# Tuning a nanobody against a Xanthomonadales HPt domain

A phenylalanine projects from a helix of our target, an HPt domain-containing protein from Xanthomonadales, and offers its flat, greasy ring to a nanobody. All structures and outcomes here are computed, and none has been checked by experiment.

Target sequence: MMGAETDPRELEFQAQIEALRRHFIQELPARRAALVAAWAECADGGDEAPWLRLRDVAHKLSGSAPNYGLDVVGEVARGLDRLLSGRTPCRERAAADGTVTRLTAALDEAIVTT

Starting nanobody: QVQLVESGGGLVQAGGSLRLSCTASGRTDSLGVFAWFRQAPGKERDRVSAILWNGPGTWYHDSVKGRFTISRDNAKNTVYLQMNSLKPEDTAVYYCAATSLGGYSSGGEWAYWGQGTQVTVSS

Numbering runs sequentially along each chain, without an antibody scheme. The phenylalanine is target F13, and nanobody residues V33, A50, L52, W59 and Y104 gather around it. On another helix, target N67 hydrogen-bonds to the backbone of the nanobody's CDR1 and CDR3 loops.

Mutations are always in the nanobody, and the partners they touch belong to the target. Each mutant is built from, and compared with, the running best, initially the starting nanobody.

## 1. P56→N/Y104→L

P56 in CDR2 grazes target Q16. Y104 in CDR3 hydrogen-bonds to target E10 and lies against E10, F13, Q14 and I17. Predicted affinity is lower, so the starting design stays. N56 has no steady partner, and L104 only brushes I17. Although nanobody W59 gains a hydrogen bond to E10, losing the tyrosine's ring and hydroxyl is the likelier cause of the drop.

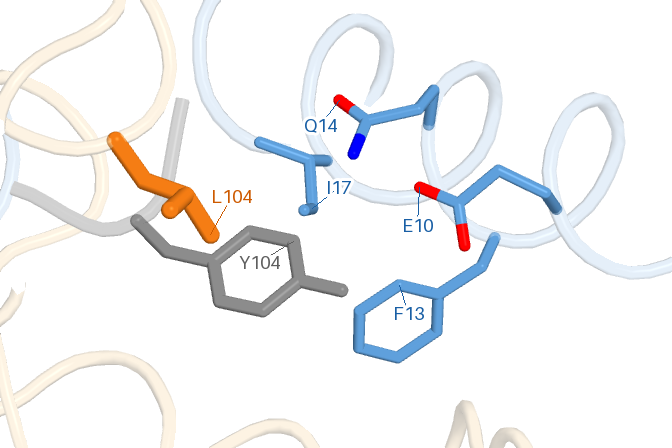
Y104→L, with the old side chain gray, the new one orange, and target E10, F13, Q14 and I17 blue. Dashes in these pictures mark polar contacts in a single prediction; the description keeps to bonds found in a majority of the models.

## 2. L101→I

L101 in CDR3 rests on target I17, L20, N67 and Y68, and its backbone hydrogen-bonds to N67. The mutant is level by the score and is set aside. Isoleucine loses L20 but keeps everything else, which suggests that the L20 contact is dispensable here.

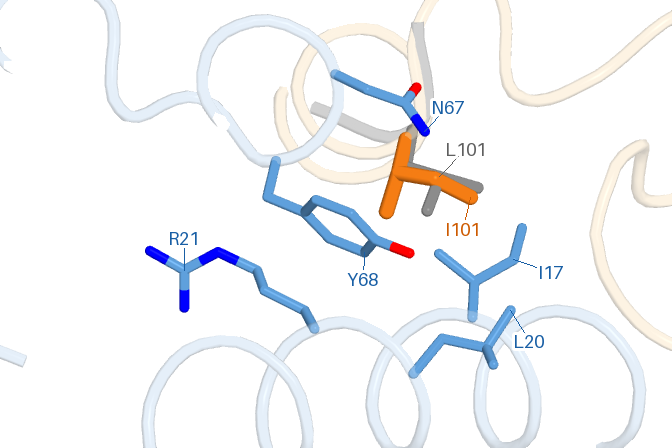
L101→I among target I17, L20, R21, N67 and Y68.

## 3. L52→I/S105→L

L52 in CDR2 contacts target F13, Q16 and I17, while S105 in CDR3 hardly reaches Q14 and I17. Predicted affinity is higher, and both mutations are carried forward. I52 keeps the same partners. L105 now lies along I17, E18 and R21, although nanobody Y104 loses its packing with Q14. The leucine plausibly helps, since even charged residues have carbon stems to cover, but neither mutation is tested alone.

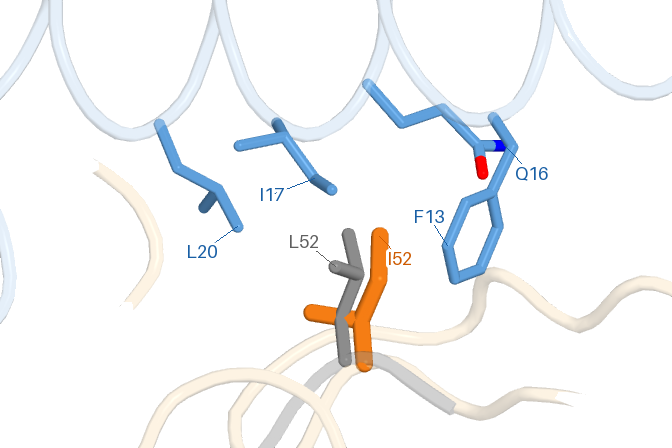
L52→I beside target F13, Q16, I17 and L20.

## 4. T58→Q

T58 in CDR2 makes glancing contact with target F13. Predicted affinity is essentially unchanged, and threonine stays. The longer glutamine skims both F13 and Q16, apparently too lightly to matter.

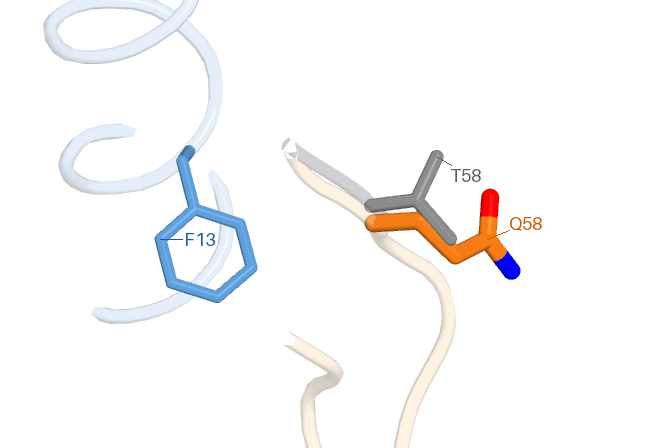
T58→Q next to target F13.

## 5. S30→I/G102→A

S30 in CDR1 sits against target P66, and G102 in CDR3 shares a backbone-to-backbone hydrogen bond with N67. By the score, this pair ties with the running best, so it is not kept. A102 retains the bond and adds packing against Y68, whereas I30 only brushes P66 and N67. A gain and a loss may be cancelling.

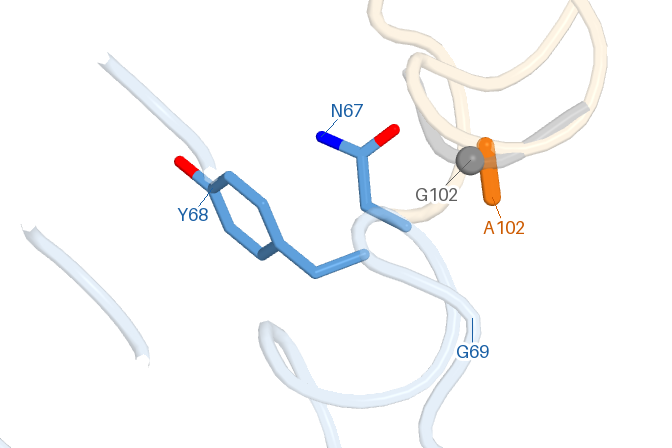
G102→A beside target N67, Y68 and G69.

## 6. S30→T/G32→H

In CDR1, S30 rests on target P66, and the backbone of G32 hydrogen-bonds to N67. Predicted affinity is far lower. T30 packs against N67, but H32 loses the bond and merely grazes N67 and Y68. Nanobody L101 also loses a backbone bond to N67, and nanobody D29 leaves target G63. A bulky ring in place of glycine probably unsettles the loop, though T30 could contribute.

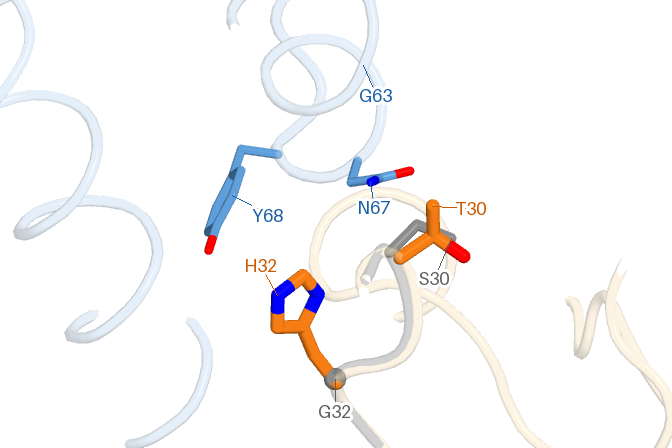
S30→T/G32→H near target G63, N67 and Y68, with the old binder laid onto the new pose.

## 7. L31→V/L101→I

L31 in CDR1 lightly touches target N67. L101 contacts I17, L20 and Y68 as well as packing and bonding with N67. This mutant is superior by the score and becomes the running best. V31 still only grazes N67, and I101 again gives up L20. Elsewhere, nanobody V33 gains target I17 and nanobody I52 gains L20. Because L101→I alone was neutral in an earlier background, V31 or the combination may be seating the loops more snugly.

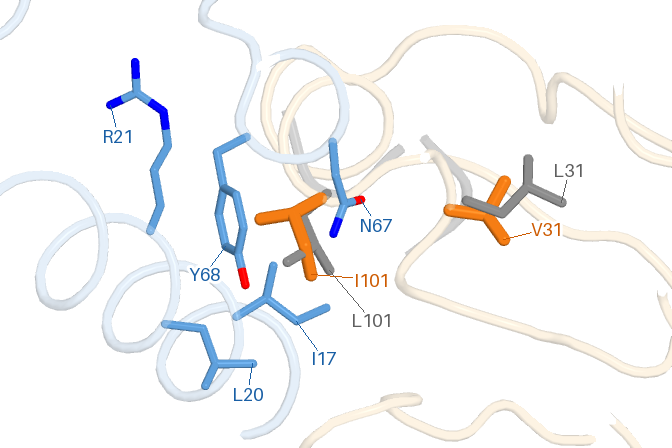
L31→V/L101→I with target I17, L20, R21, N67 and Y68.

## 8. G102→L/Y104→A

G102 bonds to the backbone of target N67, while Y104 hydrogen-bonds to E10 and covers F13 and I17. The pair gives lower predicted affinity. L102 keeps its bond and reaches G69. A104 holds I17 and makes a backbone hydrogen bond to Q14, but loses E10 and F13. As in mutant 1, the missing tyrosine is the main suspect.

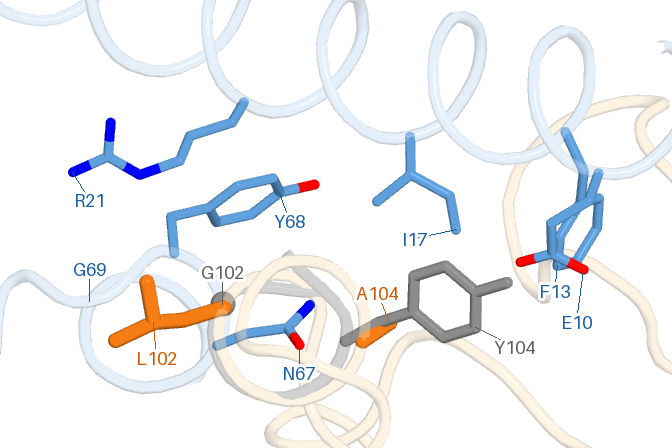
G102→L/Y104→A with target residues including E10, F13, I17, N67 and G69.

## 9. G102→A

G102, which has no side chain, meets target N67 only through its backbone bond. With alanine, predicted affinity is higher, and the mutation joins the running best. The bond survives and A102 packs against target Y68, so the added methyl probably fills a small gap. In mutant 5, I30 or the different background may have hidden this benefit.

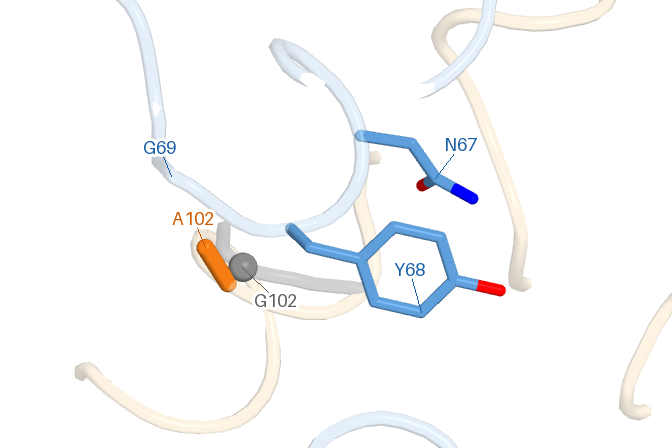
G102→A with target N67, Y68 and G69.

## 10. S30→N/L105→K

S30 now just skims target G63 and N67, while L105 lies along I17, E18 and R21. The result is inferior by the score. N30 remains peripheral and K105 finds no stable contact, even with acidic E18 nearby. New hydrogen bonds from nanobody D29 to N67 and from nanobody S106 to E10 do not rescue it. This patch seems to prefer a hydrophobic cover to a flexible charge.

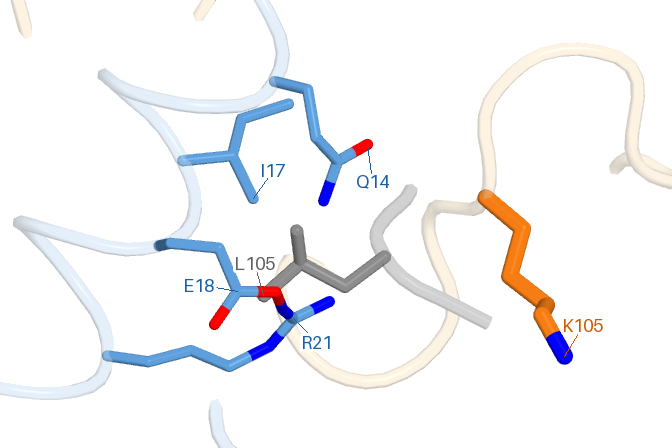
L105→K beside target Q14, I17, E18 and R21.

## 11. R27→H/I51→T

R27 in CDR1 hydrogen-bonds to the backbone of target S62 but sits near the like charge of target R78. I51 in CDR2 grazes F13. Predicted affinity holds steady, and neither mutation is adopted. H27 has no lasting contact, and T51 still grazes F13. Relief from repulsion may offset the lost bond.

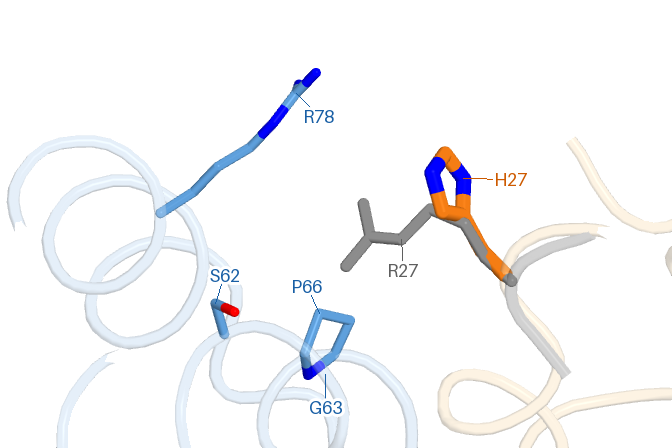
R27→H near target S62, G63, P66 and R78.

## 12. I52→L/S100→R

I52 lies against target F13, Q16 and I17, and S100 in CDR3 against N67. The score marks this mutant as inferior. Yet L52 keeps the same partners, and R100 contacts P66 and N67 and forms a salt bridge with target D71. The visible loss is nanobody V33's packing on I17. The contacts do not settle the cause, but they show that a new salt bridge is no guarantee of improvement.

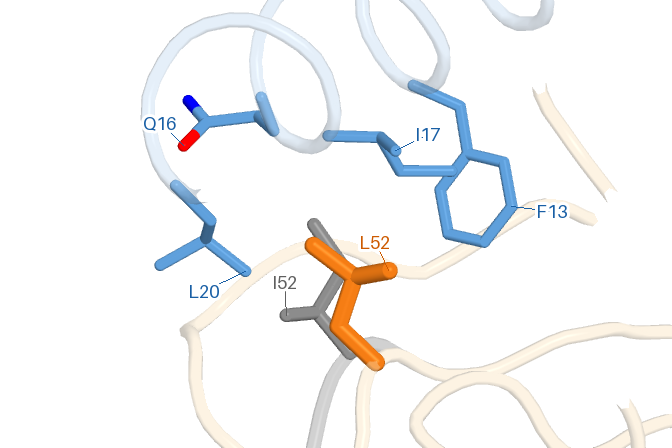
I52→L among target F13, Q16, I17 and L20.

## 13. S100→H/Y104→F

S100 touches target N67, and Y104 bonds to E10 while resting on F13 and I17. Predicted affinity comes out lower. H100 keeps N67, and F104 covers F13, Q14 and I17 but has no hydroxyl for E10. Nanobody W59 switches its hydrogen bond from target D7 to E10, and nanobody R27 loses its bond to S62. The hydroxyl may therefore matter beyond the ring, although H100 could share the blame.

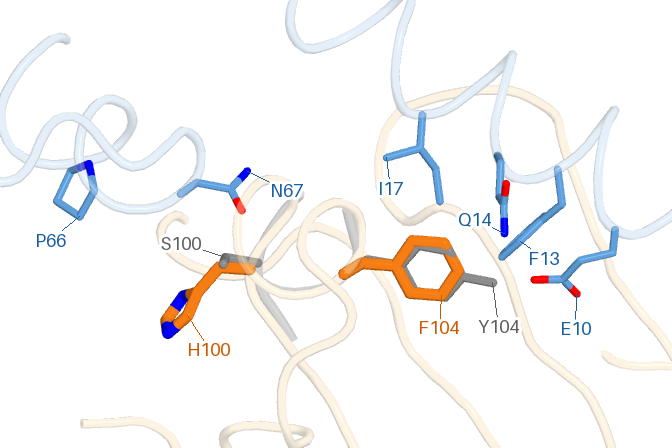
S100→H/Y104→F with target E10, F13, Q14, I17, P66 and N67.

## 14. I52→R/T58→F

I52 covers target F13, Q16 and I17, with T58 at the fringe of F13. This CDR2 pair proves inferior by the score. R52 trades those partners for L20, and F58 gains nothing. The nanobody also loses V33's packing on I17, W59's bond to D7 and Y104's bond to E10. A long, charged side chain likely disrupts the hydrophobic cluster.

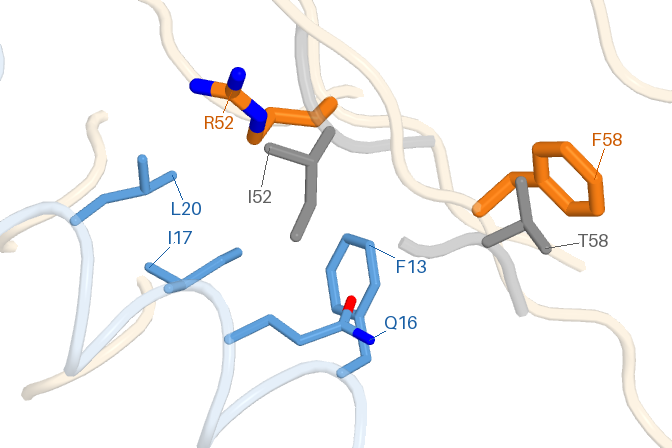
I52→R/T58→F beside target F13, Q16, I17 and L20.

## 15. I101→F/A102→Q

I101 contacts target I17, N67 and Y68, A102 contacts Y68, and both bond to N67 through their backbones. Predicted affinity is about the same, so the running best stands. The bonds persist, F101 adds L20 and Q102 adds G69. Backbone bonds to target G63 and Q16 appear elsewhere, while nanobody L105 loses R21. These positions seem to tolerate larger side chains without a net benefit.

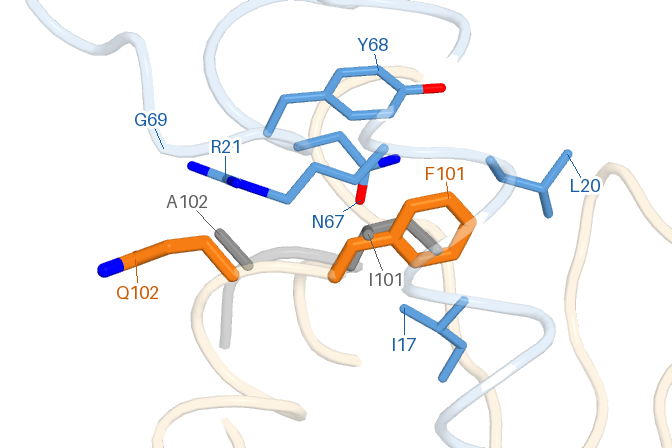
I101→F/A102→Q among target I17, L20, R21, N67, Y68 and G69.

## 16. S30→G/I101→L

S30 brushes target G63 and N67, and I101 sits against I17, N67 and Y68. Here predicted affinity is lower. G30 makes only faint contacts, and L101 regains L20 with its backbone bonds intact. However, nanobody V33 loses I17, L105 loses R21, and R27 exchanges its S62 bond for packing on R78. Glycine's flexibility or leucine's shape may shift the neighboring loops.

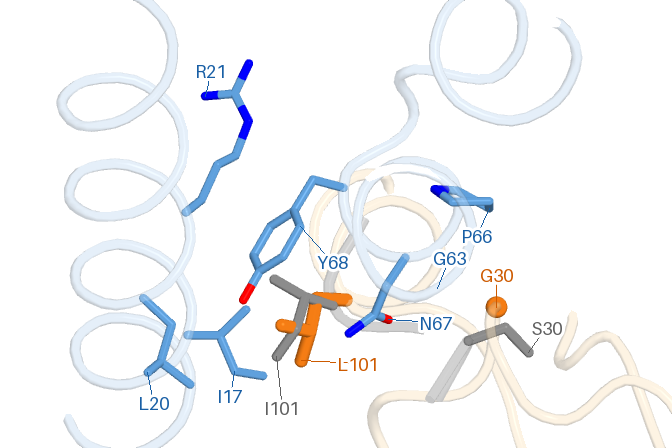
S30→G/I101→L with target residues including I17, L20, R21, P66 and N67.

## 17. V31→L/W59→K

V31 grazes target N67. W59 in CDR2 hydrogen-bonds to target D7 and spreads over R9, E10 and F13. By the score, the mutant is inferior. L31 still grazes N67, and K59 keeps the same partners, now with a salt bridge to D7. Lysine may be a poor substitute for a broad ring, but undoing the valine from mutant 7 could also be responsible.

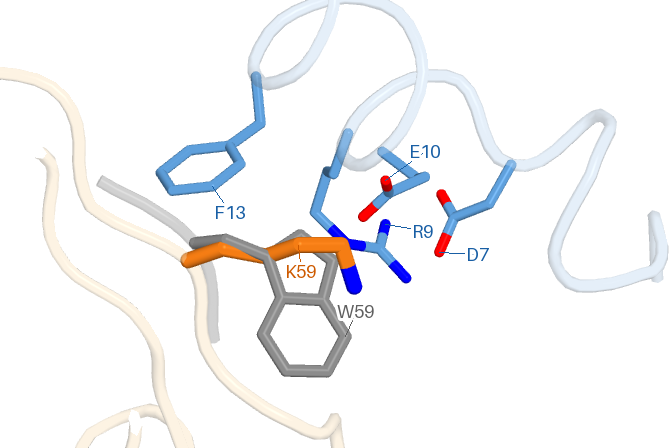
W59→K beside target D7, R9, E10 and F13.

## 18. G32→Y

G32 ties CDR1 to target N67 through a backbone hydrogen bond. This single mutation leaves predicted affinity much lower. Y32 presses against N67, but the bond is gone. Together with mutant 6, this suggests that the loop needs glycine's small size or backbone freedom to make its close approach.

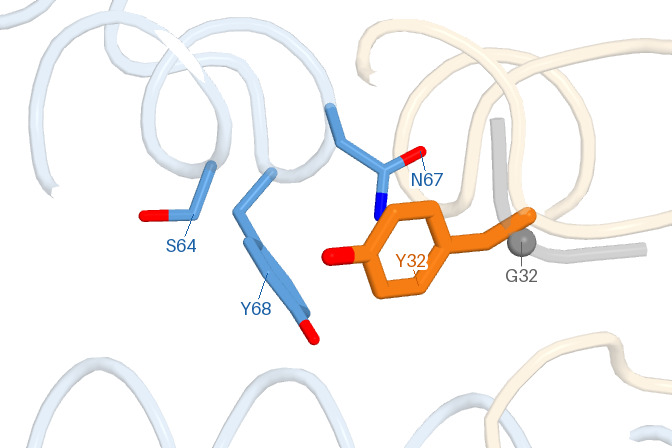
G32→Y near target S64, N67 and Y68.

## The resulting design

The overall best is mutant 9, which carries L31→V/L52→I/L101→I/G102→A/S105→L. Its predicted affinity is far higher than that of the starting nanobody, and its interface is modelled with confidence.

Final sequence: QVQLVESGGGLVQAGGSLRLSCTASGRTDSVGVFAWFRQAPGKERDRVSAIIWNGPGTWYHDSVKGRFTISRDNAKNTVYLQMNSLKPEDTAVYYCAATSIAGYLSGGEWAYWGQGTQVTVSS

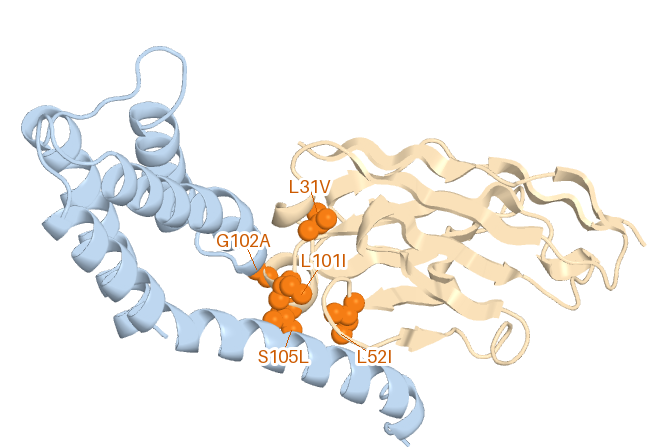
The whole final complex, with the target pale blue, the nanobody pale orange, and side chains that differ from the start as orange spheres.

## What this target wants from a binder

The predictions favor a hydrophobic cover over target F13 and I17, supplied by nanobody V33, A50, I52, I101 and L105. Aromatic residues that can also hydrogen-bond complete it: W59 reaches target D7, and Y104 reaches target E10, which also forms a salt bridge with framework R47.

At target N67, the predictions favor close backbone contact from nanobody positions 32, 101 and 102. That means glycine at 32, a hydrophobic side chain at 101, and alanine at 102 to meet target Y68. Valine at 31 does well in combination with isoleucine at 101.

Above all, the predictions argue against bulk at 32. With less certainty, because these mutations came in pairs, they also disfavor positive charge at 52, 59 or 105, large residues at 100, and replacing the tyrosine at 104.